Designing a minibinder against an archaeal DUF5655 protein

The target is a DUF5655 domain-containing protein from Archaea, and the sequence used here may cover just one of its domains.

Target sequence: MEWVKNPTLLPLWDRLRVIAKEHEGALDLLRDDPGYYKLVRKRSGSQFDPFLAICIQRQHVSLYLTPLYRHPHLTSEMPAVLRTHKTGKCTLRFFAEDDAAIEHVGALLQNSLMAWVEAGLIR

The binder is a helical miniprotein of 68 residues.

Starting binder sequence: NEEEEEKMIKDLILNKLETKYKETGIEKYKEAYEEFKKNLDSMTLEDMKEKAKKKGLDDIVDFIEILM

The predicted pose of the binder on its target:
Amino acid sequence: MEWVKNPTLLPLWDRLRVIAKEHEGALDLLRDDPGYYKLVRKRSGSQFDPFLAICIQRQHVSLYLTPLYRHPHLTSEMPAVLRTHKTGKCTLRFFAEDDAAIEHVGALLQNSLMAWVEAGLIR
Amino acid sequence: NEEEEEKMIKDLILNKLETKYKETGIEKYKEAYEEFKKNLDSMTLEDMKEKAKKKGLDDIVDFIEILM
């Protein structure tokens, strides 16, 4: 409830969350609360490196994807329909559940995971 | 390493502040950006979160929390 700033966005949030859950096996699930989904890799101790987070905002759903920061090919290679959703260095914004760009999110997440594998951050 | 990851997170926070300033024109985002950039090496992420909270930038507080 704390993270559900706009309940009408729950179906959109959940659609993106379902796509991201396909990658839980390679990562650590840190949050899976309504309106706040977060995958990390565990560092030593109690520290985590965030991979992605999917959060309900007031008028959109944000997908934060930290591999976008260090791996510019992830941005240049994504389809234009998805690229136009990017704001700043690590954020994609989604406004509607029937958005055609969402079908490309799975490939972006897979490519982002591969970038972390190649960087030695995960297996 | 931990130092490189913290530097990435700090740069993402700076980027978020810059983006919010460009979107809204609200000067508090620019003020926080300039303060954080000037003191980047000496401020912890918790320091940045507390400073954003004192400026009333709740969206920035949430963003920092998400990245921690």

The site on the target includes a helical patch around Tyr69 and Arg70, a loop carrying Gly88, Lys89 and Cys90, and strands bearing Tyr36, Lys38, Cys55, Tyr64 and Arg93. The binder meets it with helices 1 and 4.

All structures and binding outcomes here are model predictions, not measurements. Each design is made from, and compared with, the best one so far, called the parent. Substitutions always refer to the binder.

Design 1. D11I is evaluated for binding, and the prediction is strongly unfavorable. In the parent, Asp11 on helix 1 lies against the target's Tyr69, hydrogen-bonds to it and forms a salt bridge with Lys89. Isoleucine can make neither polar interaction, which may explain the loss, although the variant cannot be placed reliably on the target.

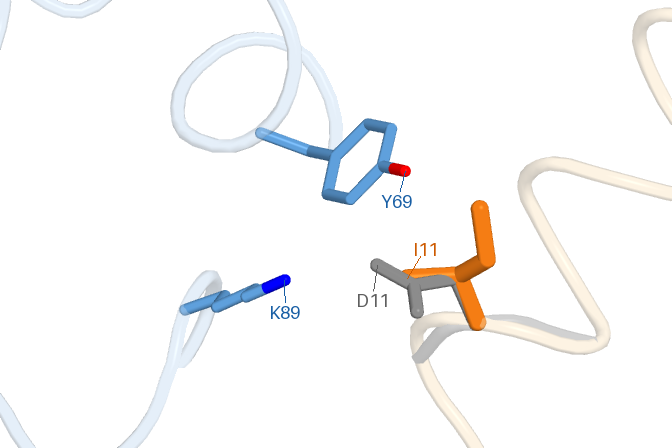
D11I near Tyr69 and Lys89, with the variant laid onto the parent's pose; the old side chain is gray, the new one orange and target residues blue. The close-ups each come from a single predicted structure, whose polar contacts are dashed; the text goes by what most predictions agree on, which may be fewer bonds.

Design 2. When E4D and L67A are applied, binding is expected to weaken sharply. The binder's Glu4, early in helix 1, hydrogen-bonds through its backbone to the target's Arg70, while Leu67 on helix 4 only grazes Pro50 and Thr66. Both side chains get shorter, but without a trustworthy pose or separate variants, neither can be blamed.

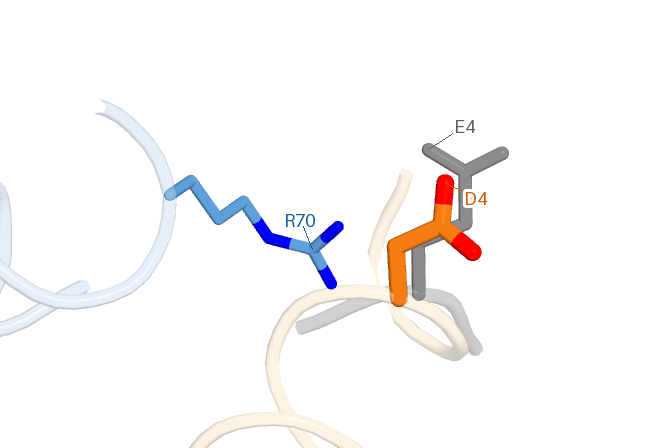
E4D beside the target's Arg70.

Design 3. The D11K variant is predicted to bind far worse than the parent. It again yields no dependable complex. Lysine puts a positive charge where Asp11 pairs with the target's Lys89 and bonds to Tyr69. Together with D11I, this suggests that the position needs an acidic group or a hydrogen-bond acceptor.

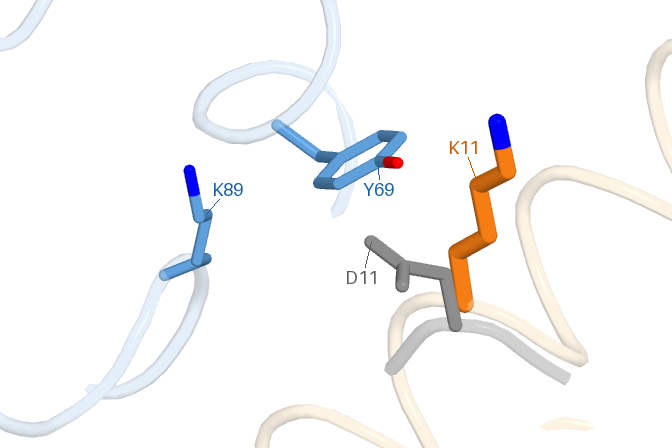
D11K with the target's Tyr69 and Lys89.

Design 4. For I66W, the computed effect on binding is unfavorable. Ile66 on helix 4 nestles among the target's Trp3, Tyr36, Cys55 and Tyr64, with its backbone hydrogen-bonded to Lys38. Tryptophan keeps most of this but trades Trp3 for Gln57. Its large, flat ring probably fits this hydrophobic patch less well than compact isoleucine.

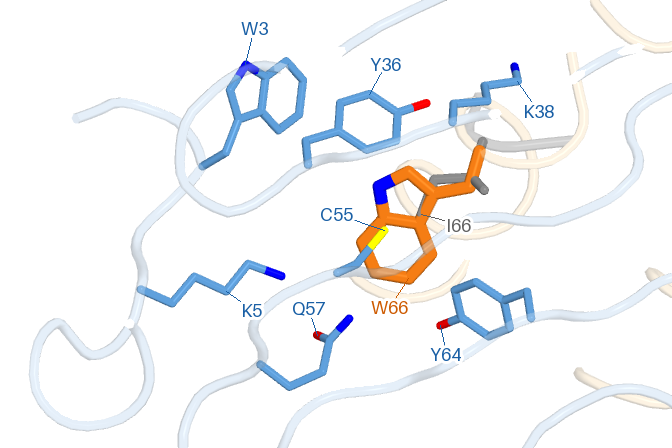
I66W among the target's Trp3, Tyr36, Lys38, Cys55, Gln57 and Tyr64.

Design 5. With E4P and E65I, the model expects binding to weaken. Pro4 loses the backbone hydrogen bond to the target's Arg70 and only brushes Arg43 and Arg70. On helix 4, Glu65 hardly reaches Tyr36 and Lys38, whereas Ile65 rests on Trp3, and the binder's Ile66 gains a backbone bond to Tyr36. The lost bond may outweigh these gains, but the two effects cannot be separated.

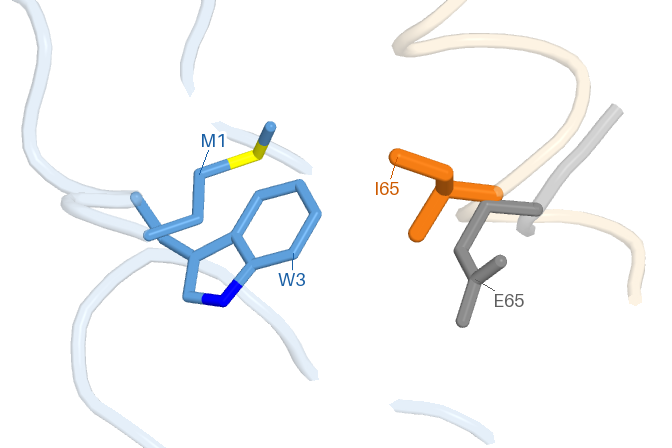
E65I near the target's Met1 and Trp3.

Design 6. The N15D variant is predicted to be a far better binder, and it becomes the parent. Like asparagine, Asp15 on helix 1 lies against the target's Gly88 and Lys89 and hydrogen-bonds to the Lys89 backbone. Elsewhere, the binder's Glu2 gains a hydrogen bond to Gln47, and Asp11 loses its salt bridge to Lys89. These shifts hardly explain so large a gain. Plausibly, aspartate keeps the fit while adding negative charge near a lysine.

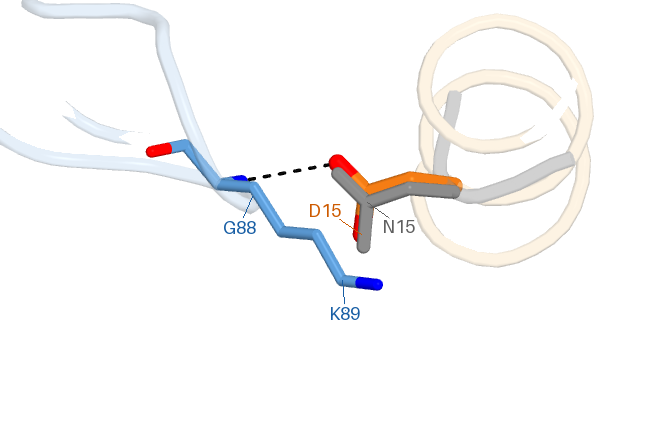
N15D against the target's Gly88 and Lys89.

Design 7. The prediction for M8F is strongly unfavorable. Met8 on helix 1 sits against the target's Thr66 and Tyr69. Phenylalanine keeps both and adds Arg70, while the binder's Glu23 gains a hydrogen bond to Thr87. The contacts reveal no cause, though a rigid ring may adapt to this surface less well than flexible methionine.

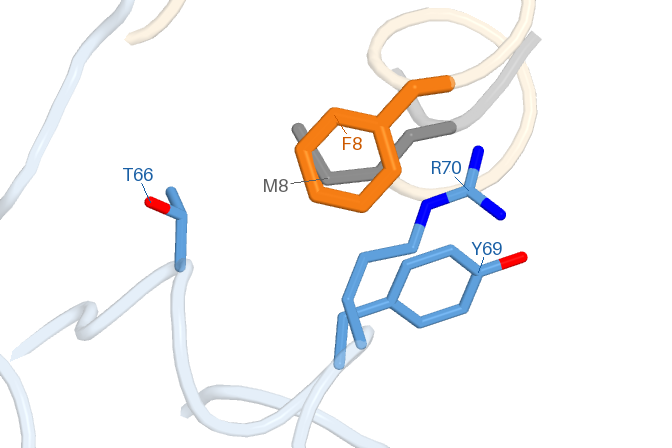
M8F beside the target's Thr66, Tyr69 and Arg70.

Design 8. When M8E is applied, predicted binding falls steeply. Glu8 still touches the target's Tyr69, but leaves Thr66 and forms a salt bridge with Arg70. The binder's Glu5 moves from Arg70 and Asp49 to pair with Arg41 and Arg43, Asp62 leaves Trp3, and Phe63 reaches Cys90. The new salt bridges apparently cannot replace methionine's nonpolar fit.

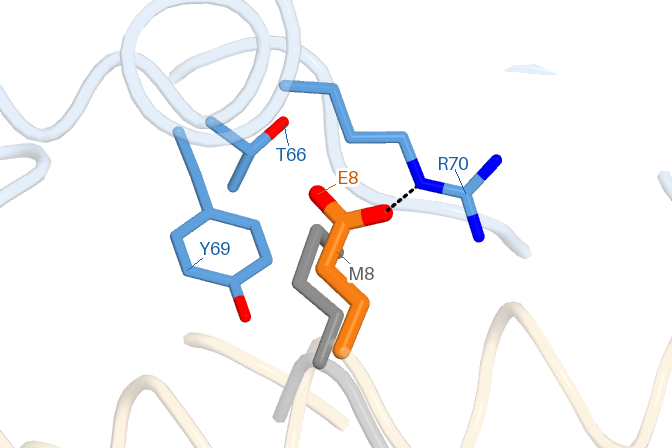
M8E with the target's Thr66, Tyr69 and Arg70.

Design 9. The E2D variant is modelled to bind about as well as the parent, which is retained. Near the start of helix 1, Glu2 leans on the target's Arg43 and hydrogen-bonds to Gln47. The shorter aspartate forms a salt bridge with Arg43 instead, in what seems an even exchange.

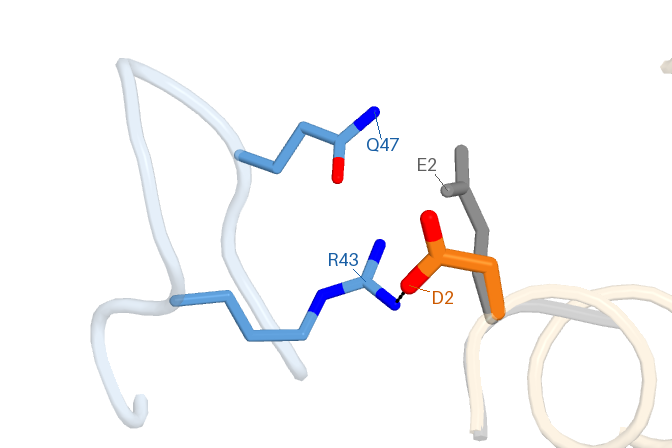
E2D near the target's Arg43 and Gln47.

Design 10. M8F and I66D are evaluated together, and the prediction is strongly unfavorable. The binder adopts a different pose. Phe8 meets the target's Ala53 and Tyr64 in place of Thr66 and Tyr69, while Asp66 abandons the hydrophobic patch to pair with Arg70. M8F alone already fares badly, so the cost of I66D is unknown.

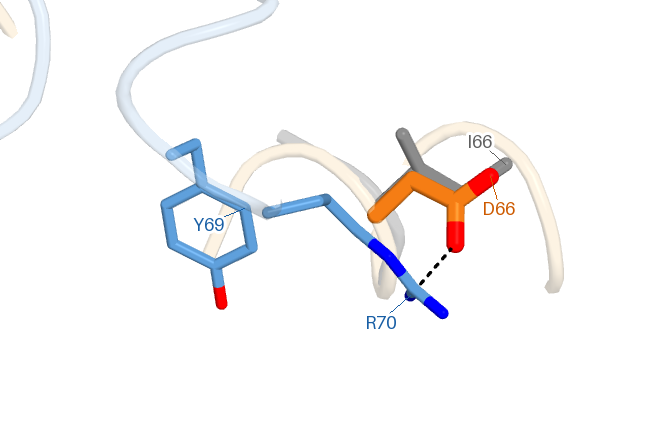
I66D near the target's Tyr69 and Arg70, with the old binder laid onto the new pose.

Design 11. With E23K, binding is expected to weaken. Glu23, farther along helix 1, forms a salt bridge with the target's Arg93. Lysine removes it and places a positive charge near that arginine, so attraction probably turns into repulsion.

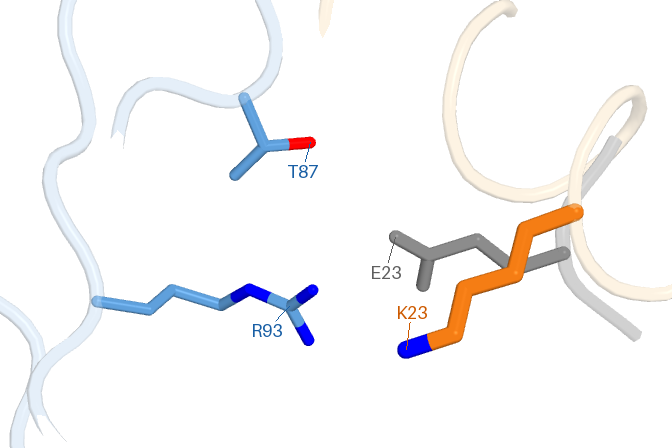
E23K near the target's Thr87 and Arg93.

Design 12. The variant carrying D15E and T19Y is predicted to bind far worse than the parent. Glu15 preserves aspartate's contacts with the target's Gly88 and Lys89. On the same helix, Thr19 skims Thr87 and Gly88, and Tyr19 skims only Thr87. The pose shifts, however, separating the binder's Glu2 from Gln47 and Leu12 from Tyr69. Extra bulk at either position could be displacing the helix.

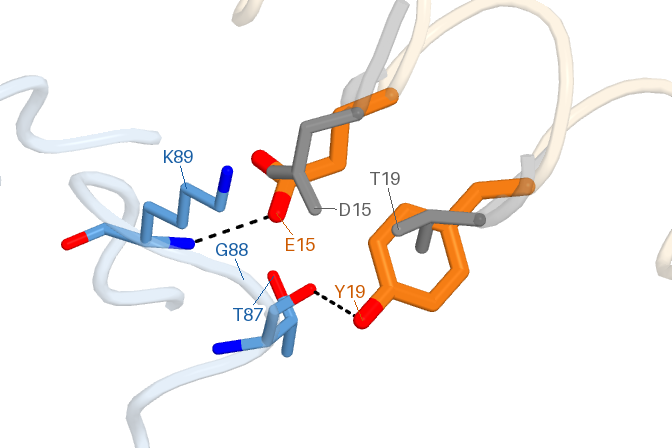
D15E and T19Y along the target's Thr87, Gly88 and Lys89.

Design 13. For I66E, the computed effect on binding is strongly unfavorable. Glutamate keeps the target's Cys55, Tyr64 and Lys38 contacts, and adds a salt bridge to Lys5, hydrogen bonds to Gln57 and Tyr64, and a backbone bond to Tyr36. Yet it no longer packs against Trp3 or Tyr36. The pose shifts, and the binder's Leu12 and Asp62 leave Tyr69 and Trp3, respectively. Polar bonds seem a poor replacement for a well-fitted hydrophobic group here.

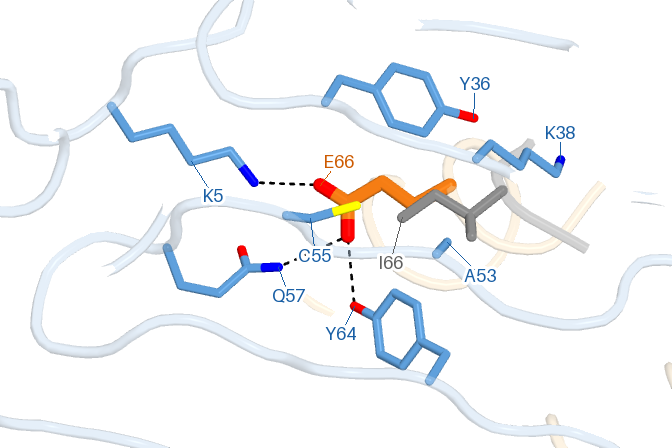
I66E among the target's Lys5, Tyr36, Lys38, Cys55, Gln57 and Tyr64.

Design 14. When D15Q is applied, the model expects much weaker binding. Glutamine still lies against the target's Gly88 and Lys89 but loses the hydrogen bond to the Lys89 backbone, and the binder's Asp11 regains its salt bridge to no avail. Since glutamine is both longer and neutral, aspartate's advantage may combine length and charge.

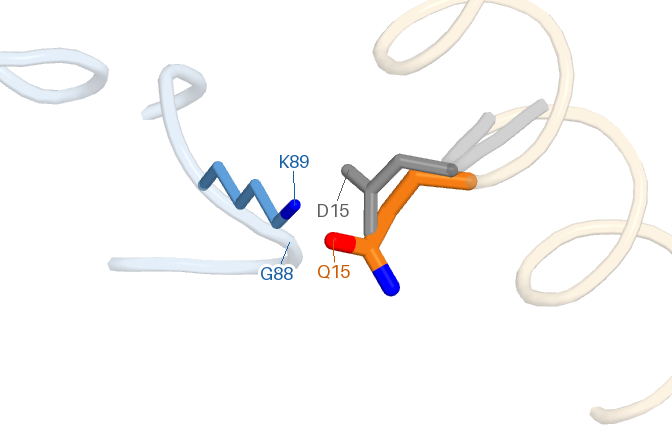
D15Q against the target's Gly88 and Lys89.

Design 15. The variant with E4M and E23Q is a worse predicted binder than the parent. Met4 gives up the backbone bond to the target's Arg70 and settles against Asp49, Pro50 and Thr66. Gln23 trades the Arg93 salt bridge for a hydrogen bond to Thr87. The binder's Glu2 also pairs with Arg43, and Glu5 leaves Asp49. Either substitution could be responsible, though the loss at Arg93 recalls E23K.

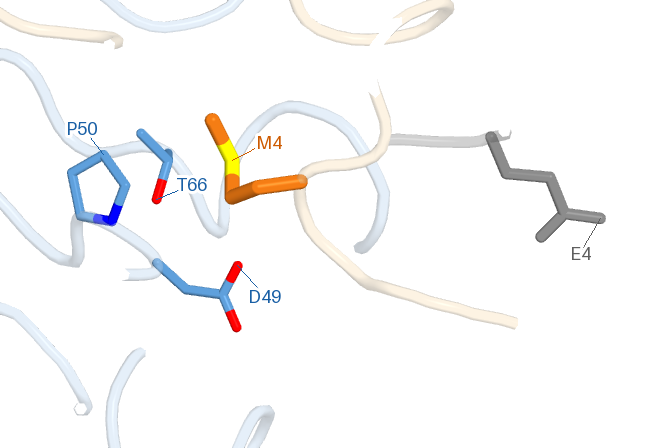
E4M near the target's Asp49, Pro50 and Thr66, with the old binder laid onto the new pose.

Design 16. E5L and T19V are evaluated together, and the prediction is favorable, so this design becomes the parent. Glu5 on helix 1 pairs with the target's Arg70 but also presses against the like-charged Asp49. Leucine only grazes these two, Phe48 and Pro50. Val19, like threonine, skims Thr87 and Gly88, and now Arg93 too, while the binder's Asp11 recovers its salt bridge to Lys89. Relief of repulsion at Asp49 is a plausible cause, but neither substitution is tested alone.

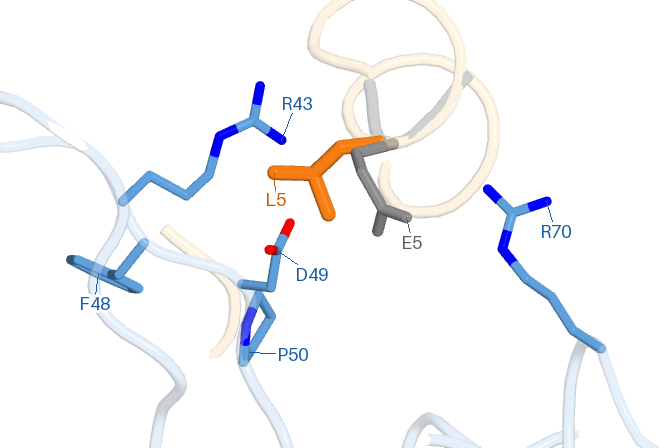
E5L near the target's Arg43, Phe48, Asp49, Pro50 and Arg70.

Design 17. With I9K and M68Q, predicted binding is essentially unchanged, and the parent stays. Ile9 on helix 1 has no consistent partner, whereas lysine reaches the target's Pro50. At the binder's tail, Gln68 brushes Lys38 and Phe48 just as methionine does. The binder's Lys16 gains a hydrogen bond to Tyr64, and Asp11 loses its salt bridge, with no evident net effect.

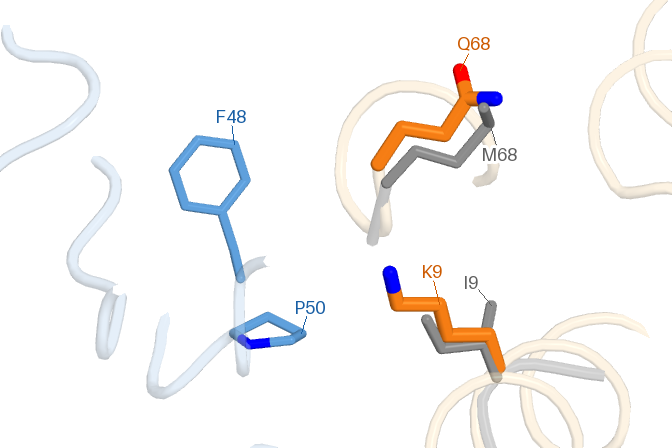
I9K and M68Q near the target's Phe48 and Pro50.

Design 18. The M68Q variant is predicted to match the parent and is not carried forward. Glutamine keeps only a glancing contact with the target's Lys38, dropping Phe48, and the binder's Asp11 again loses its salt bridge to Lys89. The terminal side chain appears to matter little, and that bridge seems dispensable here.

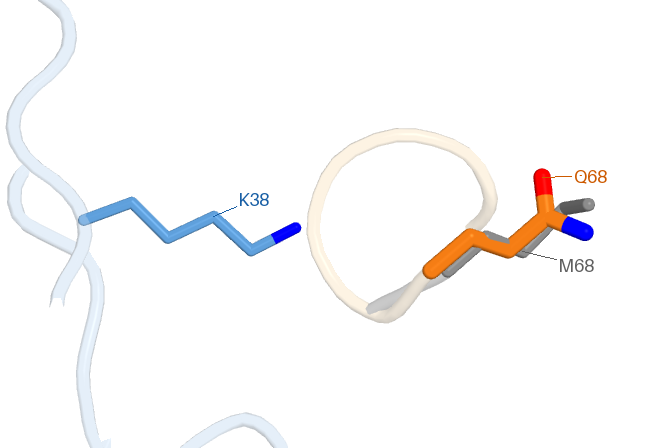
M68Q beside the target's Lys38.

Design 19. For I9K alone, the computed effect on binding is neutral, and the parent is kept. Lysine again reaches the target's Pro50, which isoleucine does not steadily touch, and the binder's Lys16 again bonds to Tyr64. These added contacts seem to contribute little.

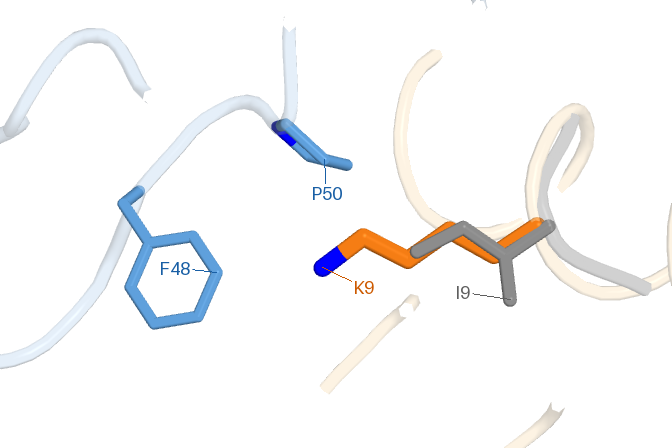
I9K near the target's Phe48 and Pro50.

The best overall is design 16, which carries E5L, N15D and T19V. It has a confidently modelled interface and is predicted to bind far better than the starting design.

Final binder sequence: NEEELEKMIKDLILDKLEVKYKETGIEKYKEAYEEFKKNLDSMTLEDMKEKAKKKGLDDIVDFIEILM

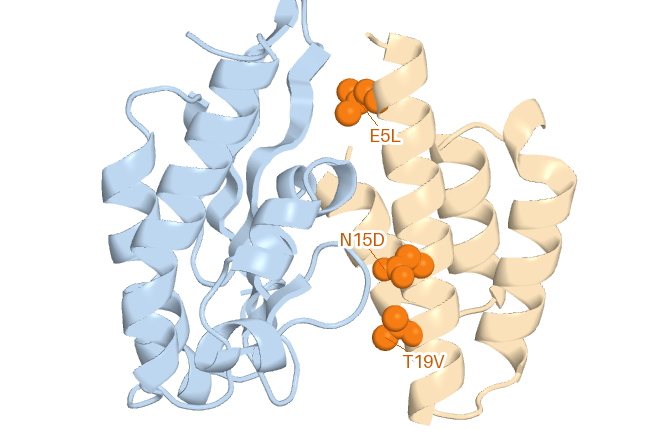
The final complex, with the target in pale blue, the binder in pale orange and side chains that differ from the start as orange spheres.

For this target, the predictions favor well-placed acids along the binder's helix 1: Asp11 at the target's Tyr69 and Lys89, Asp15 against Gly88 and Lys89, and Glu23 opposite Arg93. They also favor closely fitted nonpolar side chains, with flexible Met8 over the target's Thr66, Tyr69 and Arg70, and compact Ile66 among Trp3, Tyr36, Cys55 and Tyr64. The binder's Leu12, Asp62 and Phe63 support the interface but are never varied.

With less certainty, because these come from paired substitutions, the predictions favor keeping Glu4 with its backbone bond to the target's Arg70, a neutral residue at position 5 near Asp49, and a small one at position 19. Positions 2, 9 and 68 tolerate the changes tried.

The predictions argue against removing the acid at position 11, reversing the charge at 23, lengthening the side chain at 15, or putting a large ring or an acid at 8 or 66. At those last two positions, new salt bridges do not appear to make up for a lost hydrophobic fit.